Interface changes in an antibody Fv against an ArsR-type protein

The starting design is an antibody Fv that sits across helices, strands and loops of a bacterial HTH arsR-type domain-containing protein. All structures and effects described here are unverified computational predictions.

Target sequence: MGNVCQVAIVHKEKVASVKNNLKDKDLSTLLILGKCFSDSSRIKIFYTLETYKEMCVCDLAAILNASIATTSHHLRFLKKNEIAKSRQDGKVVYYSLANEEILSAVQDFLKLSENISMKI

Starting design: VH: QVQLVQSGAEVKKPGSSVKVSCKASGYTFINYYIHWVRQAPGQGLEWMGQINPRRGPADYNQRFKGRVTITADESTSTAYMELSSLRSEDTAVYYCARELKRLFSGLAIWGQGTLVTVSS VL: DIVMTQTPLSLSVTPGQPASISCRSSQSLLDSNGKNRLHWYLQKPGQSPQLLIYEASNRASGVPDRFSGSGSGTDFTLKISRVEAEDVGVYYCMQSIGSSATFGQGTKLEIK

Predicted complex (target, then binder):
């Protein structure tokens, strides 16, 4: 009972239970969600779309200081993965967060980073 | 008991300003957009704008551009609508309302309304 | 700008009879997630508006099942299967597809 475990597997029932529960998890979807949040341009998009309900591609490109092509690539990636959605109004394309579950996740992510930074 | 409670009726002269308050209770204030809607006597509903109370930016009906300012104060859970350069046509009941869900949803919670009368 | 057009503007109904109100938008209200961003409200005399139907077809909490909504894209309908005296008031549709909203003109329902 010192500082290290004396056996290879201590609690067979707990280990088996966790392994069984993990079989049902969609790890590929979780990794894609992690990737969506791990890019500085996409974080700026998330800030913008959490702040305003929707934003056109041109305004997002200006916010990012990036080309329309680069910005559209990020937005299509988010849309493909159901993190964002779009609508067209004439020649203008607007993007928004896909639903309230995604909105909540974005807000919680931003809040978590604030709590960690402010306390350190 | 989610509710929105508005400030009392006001009588104003043309050219002045009015600021109506909307105090929210029973939910997490910064999680839901607040909208402002007005209704002139005997007329229909007219959307004035909305605010993201987490960040404070607002979207406005272009009809009111330059005359309406919508703000929110998280510390008091209160949204405000200020209408400047009042005209007799601005005589109306002013409502605040909260969305049912956190994005692109109907307006489920309404304040009691605030009558603003503009007369010389 | 999205224009919302309601018909009829006024409706007089015998109690127990059905009523139907139409709302048409100048642009599609169907978003890329397959949701119609169209909502219905009732304003009873002397009261604040109340949400009846959200997202074209979902009844809000506490709304009787005699109210139903249907339609998609640009054309929407509110139906009352059996009108009751408490249903008197003005009915509004509202779009919320983007960063702004627009109400229809309203439909006044009266009992005769």
């Amino acid at each position: 009972m010192g500082n290290v475990c004396q056996v290879a597997i201590v609690h067979k029932e707990k280990v088996a239970s966790v392994k069984n529960n993990l079989k049902d998890k969609d790890l590929s979807t979780l990794l894609i969600l992690g990737k969506c949040f791990s890019d500085s341009s996409r974080i700026k998009i998330f800030y913008t779309l959490e702040t305003y309900k929707e934003m056109c591609v041109c305004d997002l490109a200006a916010i990012l200081n990036a080309s329309i092509a680069t910005t559209s690539h990020h937005l299509r990636f988010l849309k493909k993965n159901e993190i964002a959605k779009s609508r067209q109004d004439g020649k203008v394309v607007y993007y928004s967060l896909a639903n309230e579950e995604i909105l909540s996740a974005v807000q919680d992510f931003l809040k978590l980073s604030e709590n960690i930074s402010m306390k350190i | 008991q989610v509710q929105l409670v508005q400030s009392g009726a006001e009588v104003k002269k043309p050219g002045s300003s009015v600021k109506v308050s909307c105090k929210a209770s029973g939910y997490t204030f910064i999680n839901y957009y607040i909208h402002w809607v007005r209704q002139a006597p005997g007329q229909g509903l007219e959307w004035m704008g909305q605010i993201n109370p987490r960040r404070g930016p607002a979207d406005y009906n272009q009809r009111f551009k330059g005359r309406v300012t919508i703000t929110a104060d998280e510390s008091t859970s209160t949204a405000y609508m200020e209408l400047s350069s009042l005209r007799s046509e601005d005589t109306a009941v002013y409502y605040c309302a909260r969305e049912l869900k956190r994005l692109f949803s109907g307006l489920a919670i309404w304040g009691q309304g605030t009558l603003v009368t503009v007369s010389s | 700008d999205i224009v919302m057009t309601q018909t009829p503007l006024s409706l007089s109904v015998t109690p127990g009879q059905p009523a139907s109100i139409s709302c048409r938008s100048s642009q599609s209200l169907l978003d890329s997630n397959g949701k119609n961003r169209l909502h219905w409200y009732l304003q009873k005399p002397g009261q604040s508006p109340q949400l009846l139907i959200y997202e074209a077809s979902n009844r809000a909490s506490g709304v009787p099942d005699r109210f139903s909504g249907s339609g998609s894209g640009t054309d929407f309908t509110l139906k009352i299967s059996r009108v009751e005296a408490e249903d008197v008031g003005v009915y509004y549709c509202m779009q919320s597809i983007g960063s702004s909203a627009t109400f229809g003109q309203g439909t006044k329902l009266e009992i005769k």

Numbering is sequential along each chain and follows no antibody scheme. Heavy-chain CDR-H2 lies against target Tyr47, Glu50, Thr51 and Tyr52, while CDR-H3 reaches the target helix bearing Glu100 and Gln107. All three heavy-chain loops meet at target Lys53. Light-chain CDR-L1 faces the strand carrying target Lys85, and CDR-L3 meets target Glu54. Each trial modifies the template, meaning the best design so far, and is compared with it.

Carrying heavy-chain p.Arg55Tyr, the binder is predicted to bind far worse than the template. The CDR-H2 arginine rests against target Tyr47, Glu50 and Thr51 and forms a salt bridge with Glu50. Tyrosine cannot supply that charge, a plausible cause, although the variant cannot be placed reliably.

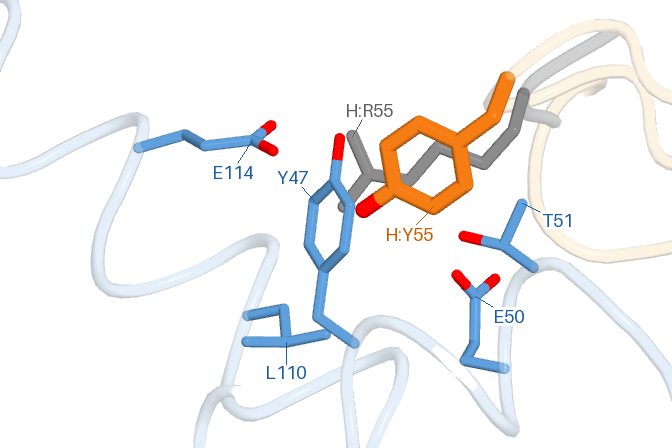
Heavy-chain p.Arg55Tyr near target Tyr47, Glu50 and Thr51, with the old side chain gray, the new one orange and target residues blue. Only one of the repeated predictions is pictured each time, with dashes for its possible hydrogen bonds; the discussion ignores those that don't recur across predictions.

With heavy-chain p.Pro57Leu, binding is expected to decrease. The proline, also in CDR-H2, lies against target Thr51 and Tyr52. Leucine may reach too far for this space, but its contacts remain uncertain.

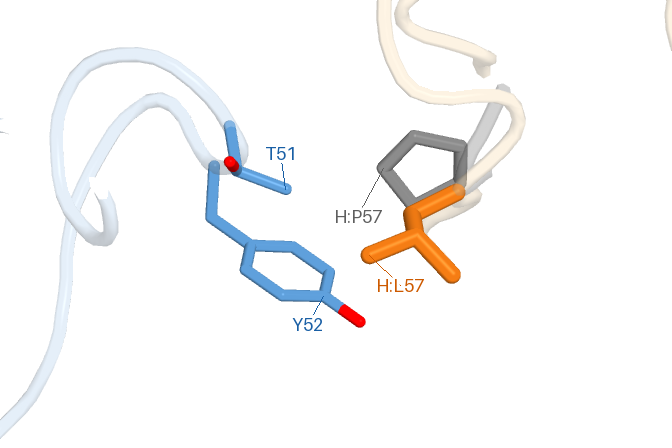
Heavy-chain p.Pro57Leu beside target Thr51 and Tyr52.

For light-chain p.Asn33Tyr, the model predicts severely impaired binding. The CDR-L1 asparagine contacts target Lys85 and hydrogen-bonds to the backbone of target Ala98. An aromatic ring may fit poorly here, though no dependable structure shows this.

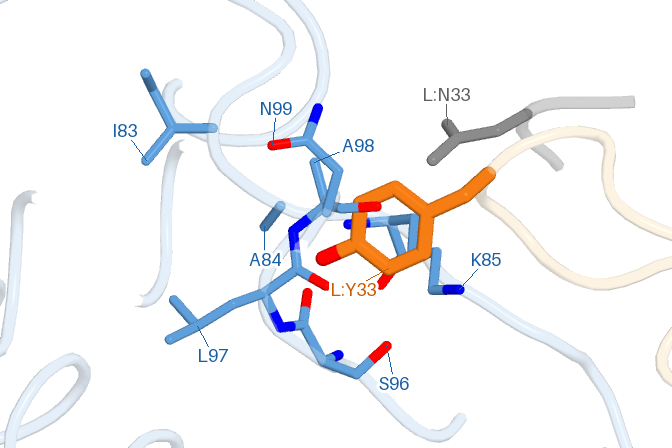
Light-chain p.Asn33Tyr, laid onto the template's pose, near target Lys85 and Ala98.

The predicted effect of heavy-chain p.Pro57Val is to improve binding, and this variant becomes the template. Valine keeps proline's contacts with target Thr51 and Tyr52, while heavy-chain Tyr33 loses a hydrogen bond to the Thr51 backbone. These contacts do not explain the gain, although compact valine may fit where the longer leucine does not.

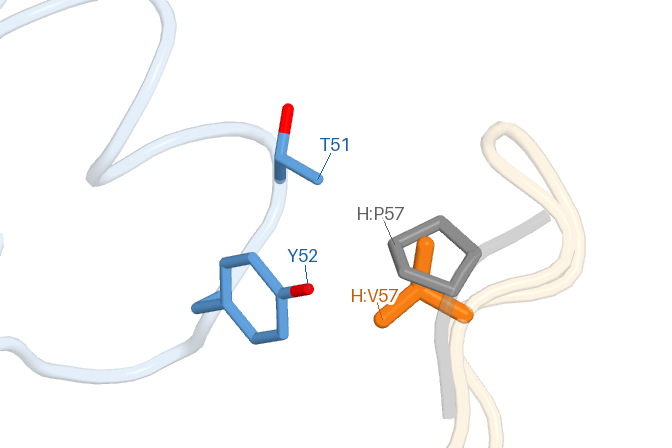
Heavy-chain p.Pro57Val beside target Thr51 and Tyr52.

In the model, heavy-chain p.Lys101Tyr appears to compromise binding. Both side chains lean on target Glu100 from CDR-H3, so the cost may lie in removing a positive charge near that carboxylate.

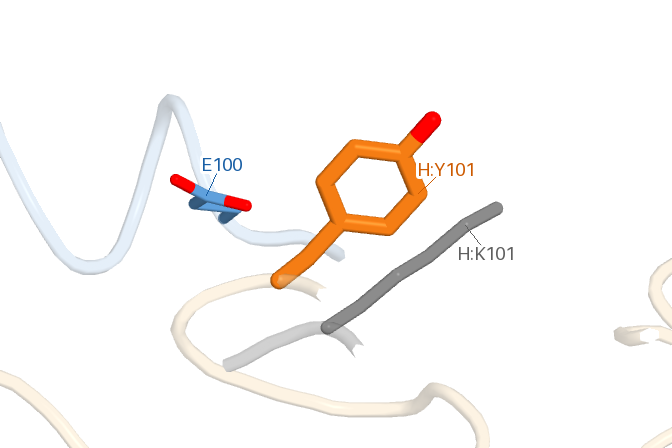
Heavy-chain p.Lys101Tyr next to target Glu100.

With heavy-chain p.Tyr33Trp and light-chain p.Arg37Tyr together, the modelled interaction gains strength, and both enter the template. In CDR-H1, tryptophan keeps tyrosine's contact with target Lys53 and extends its larger ring to target Tyr52. In CDR-L1, tyrosine hydrogen-bonds to target Lys85, where arginine brings two positive charges close together. Elsewhere, heavy-chain Leu103 gains contact with target Asn99, light-chain Ser32 adds a backbone hydrogen bond with target Ser86, and light-chain Asn33 eases away from Lys85. Broader packing and reduced repulsion could both help, but the trial does not separate them.

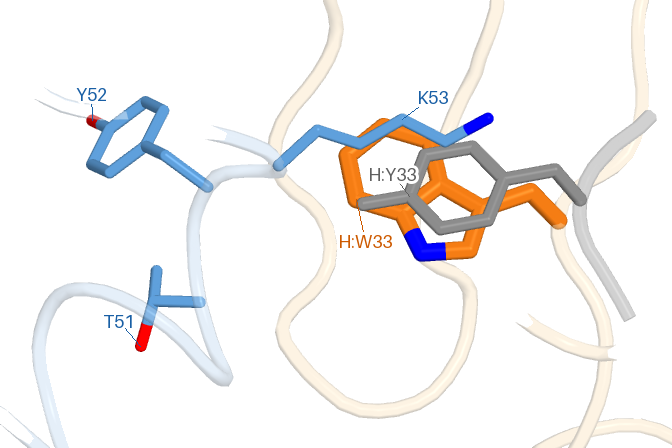
Heavy-chain p.Tyr33Trp with target Thr51, Tyr52 and Lys53.

Carrying light-chain p.Gly98Tyr, the binder is predicted to bind much more weakly. The CDR-L3 glycine only grazes target Lys53, Glu54 and Arg87. Tyrosine presses against Glu54 and Arg87, while heavy-chain Leu103 loses contact with target Asn99. The loop may depend on glycine's small size or backbone freedom.

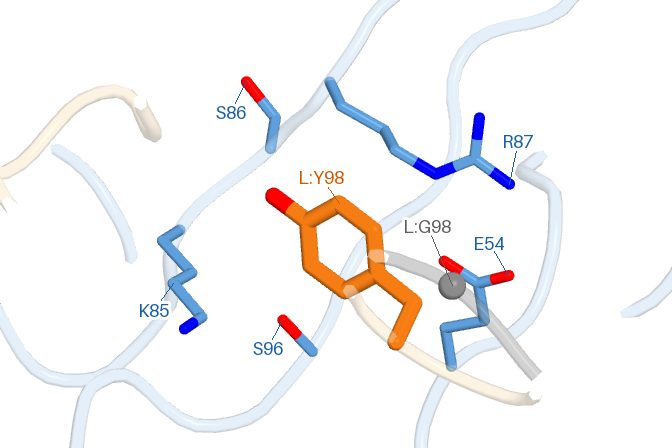
Light-chain p.Gly98Tyr near target Glu54 and Arg87.

Once heavy-chain p.Phe104Gln is introduced, binding is expected to increase, and the change joins the template. The CDR-H3 phenylalanine touches target Lys53, Lys85 and Ser96, whereas glutamine retains only Lys53. Hydrogen bonds from heavy-chain Gln50 to Lys53 and from the light-chain Ser99 backbone to target Glu54 also disappear. These losses do not account for the improvement, but a polar amide may suit the charged surroundings better than a hydrophobic ring.

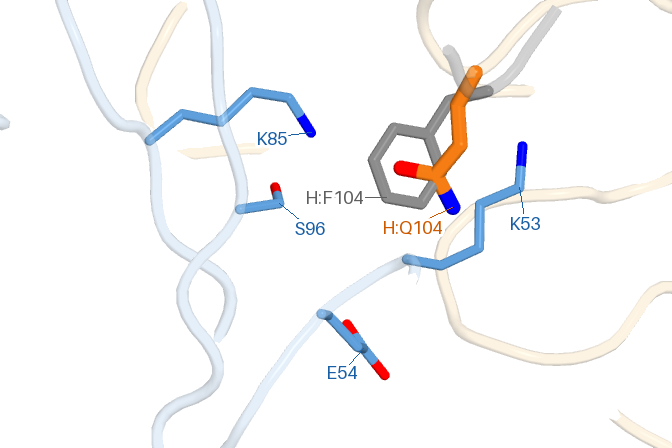
Heavy-chain p.Phe104Gln among target Lys53, Glu54, Lys85 and Ser96.

For light-chain p.Gly98Glu, the prediction is greatly impaired binding. Where glycine makes only marginal contact, glutamate puts a negative charge near target Asp89. The hydrogen bonds lost in the previous trial return, but heavy-chain Leu103 parts from target Leu103. Repulsion probably contributes, although the similar result with tyrosine suggests that added bulk is itself costly.

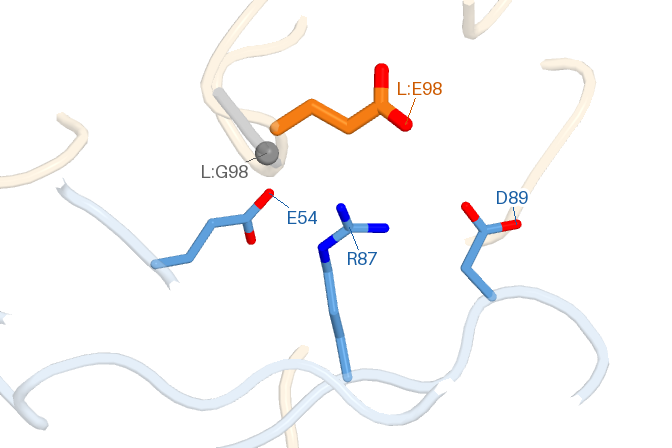
Light-chain p.Gly98Glu near target Glu54, Arg87 and Asp89.

The computed effect of heavy-chain p.Glu99Arg is to reduce binding sharply. The CDR-H3 glutamate forms a salt bridge with target Lys53, whereas arginine shares the lysine's charge and scarcely reaches it. Heavy-chain Gln50 also loses contact with Lys53, and heavy-chain Arg102 loses its hydrogen bond to target Gln107. New light-chain contacts with target Lys85 and Glu54 apparently fail to compensate.

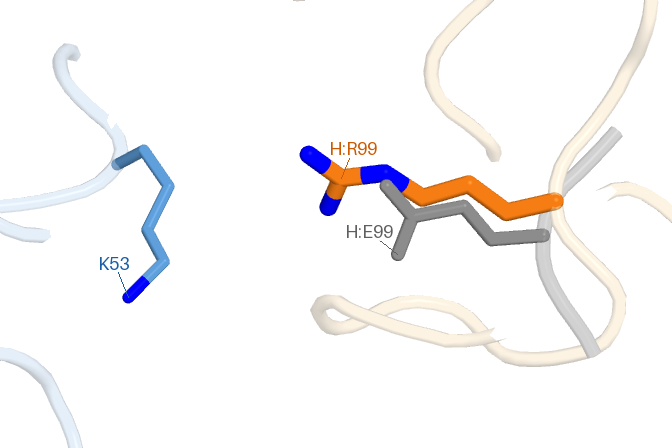
Heavy-chain p.Glu99Arg beside target Lys53.

In the model, heavy-chain p.Glu99Trp appears to compromise binding severely. Tryptophan only brushes target Lys53, and heavy-chain Gln50 again loses that contact, although the light-chain Gly98 backbone gains a hydrogen bond to the lysine. Both replacements remove the salt bridge and add bulk, suggesting a need for a modestly sized acid.

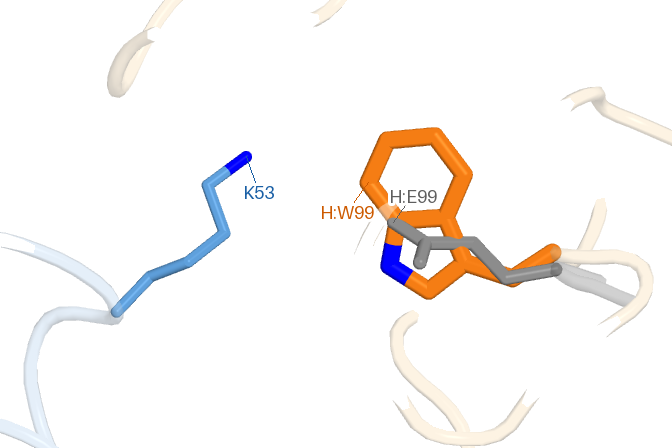
Heavy-chain p.Glu99Trp beside target Lys53.

With heavy-chain p.Gln104Asn and light-chain p.Ser99Gly, the predicted interaction loses strength. The shorter asparagine keeps glutamine's contact with target Lys53 and adds a hydrogen bond to it, as does heavy-chain Gln50. Glycine, like the serine it replaces, hardly meets target Lys53 or Glu54. The contacts leave the decline unexplained, and either change could be responsible.

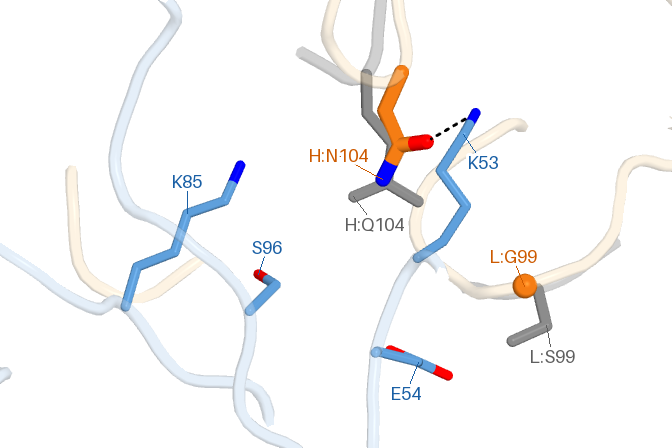
Heavy-chain p.Gln104Asn and light-chain p.Ser99Gly near target Lys53 and Glu54.

Carrying light-chain p.Asn33Asp, the binder is predicted to bind less well. In this template, asparagine only skims target Ala84, Lys85 and Ala98. Aspartate forms a salt bridge with Lys85, but packing is lost between light-chain Ser32 and target Ser86, and between heavy-chain Leu103 and target Leu103. Because light-chain Asp31 already pairs with that lysine, a second acid may add too little to offset these losses.

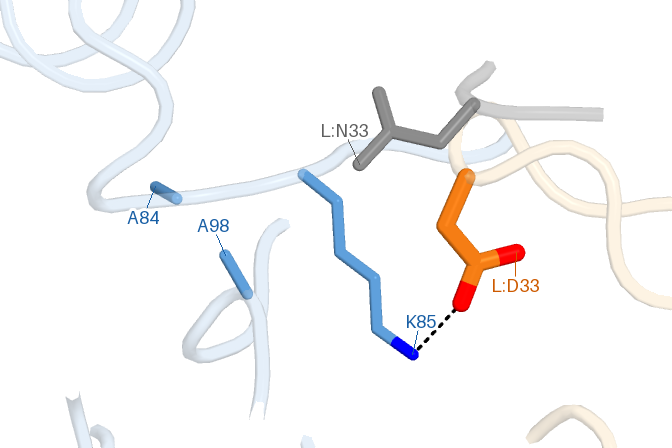
Light-chain p.Asn33Asp with target Ala84, Lys85 and Ala98.

Once heavy-chain p.Trp33Phe and heavy-chain p.Gln50Glu are combined, binding is expected to fall steeply. Phenylalanine retains contact with target Lys53 but gives up target Tyr52. Glutamate adds a salt bridge to glutamine's contact with Lys53, and the light-chain Ser99 backbone regains its bond to target Glu54. The smaller ring, or another acid around an already paired lysine, could explain the loss, but neither change is tested alone.

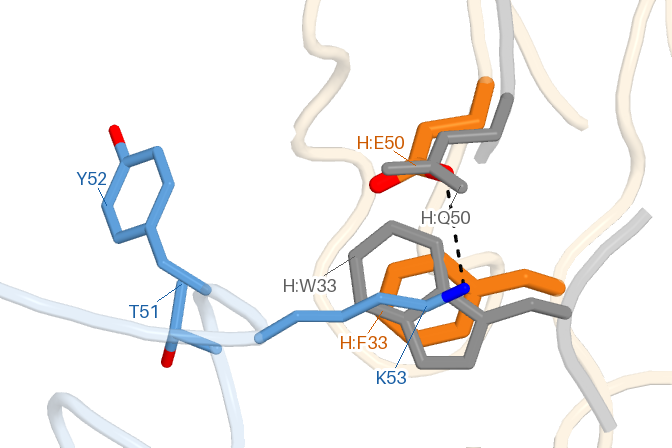
Heavy-chain p.Trp33Phe and p.Gln50Glu near target Tyr52 and Lys53.

For heavy-chain p.Lys101Arg, the model predicts essentially unaltered binding, and the template keeps lysine. Arginine has much less contact with target Glu100 but preserves the positive charge. Since tyrosine keeps the contact and fares worse, charge seems to matter more than packing here.

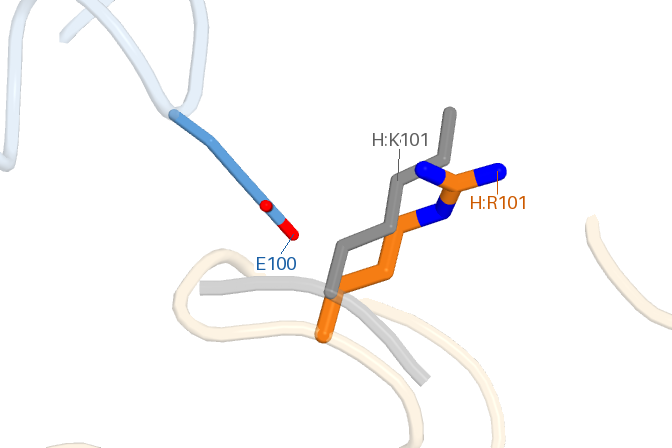
Heavy-chain p.Lys101Arg next to target Glu100.

The expected effect of heavy-chain p.Trp33Glu is a large reduction in binding. Glutamate loses tryptophan's contact with target Tyr52 and forms a salt bridge with target Lys53, while heavy-chain Glu99 loses its own. Heavy-chain Lys101 also leaves target Glu100, though contacts with target Leu103 and Glu54 appear elsewhere. The variant seems to sacrifice aromatic packing merely to exchange one ion pair for another.

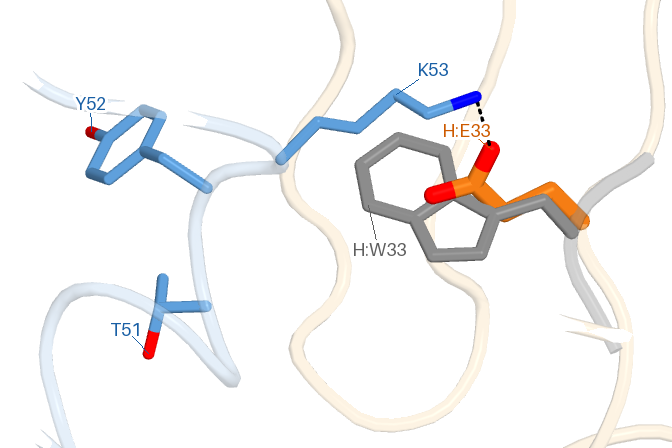
Heavy-chain p.Trp33Glu with target Thr51, Tyr52 and Lys53.

The best design in the series carries heavy-chain p.Tyr33Trp, p.Pro57Val and p.Phe104Gln with light-chain p.Arg37Tyr. It is predicted to bind far better than the starting design, and its interface is modelled with moderate confidence.

Final design: VH: QVQLVQSGAEVKKPGSSVKVSCKASGYTFINYWIHWVRQAPGQGLEWMGQINPRRGVADYNQRFKGRVTITADESTSTAYMELSSLRSEDTAVYYCARELKRLQSGLAIWGQGTLVTVSS VL: DIVMTQTPLSLSVTPGQPASISCRSSQSLLDSNGKNYLHWYLQKPGQSPQLLIYEASNRASGVPDRFSGSGSGTDFTLKISRVEAEDVGVYYCMQSIGSSATFGQGTKLEIK

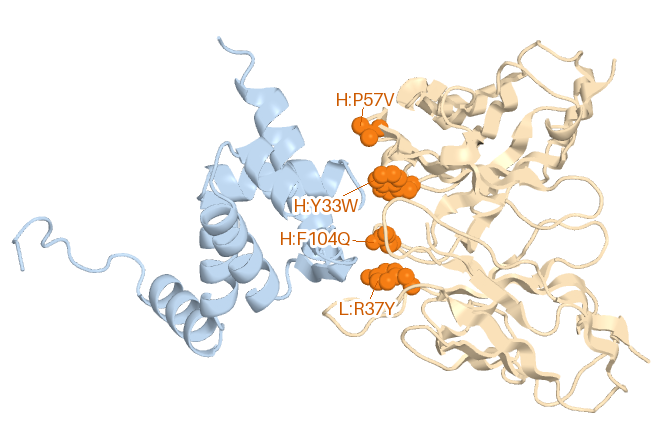
The final complex, with the target pale blue, the binder pale orange and side chains that differ from the start as orange spheres.

The predictions favor surrounding target Lys53 with one acid, heavy-chain Glu99, a broad ring at heavy-chain 33, and glutamines at heavy-chain 50 and 104. Target Lys85 likewise appears best served by one acid, light-chain Asp31, with neutral polar neighbours in light-chain Asn33 and Tyr37, although that tyrosine is introduced only together with the tryptophan. They also favor heavy-chain Arg55 opposite target Glu50, a positive charge at heavy-chain 101 near target Glu100, and compact valine at heavy-chain 57 against target Thr51 and Tyr52. They argue against replacing light-chain Gly98, placing tyrosine at light-chain 33, breaking the existing salt bridges, or crowding extra acids around the target lysines. On this surface, additional contacts do not reliably bring stronger predicted binding.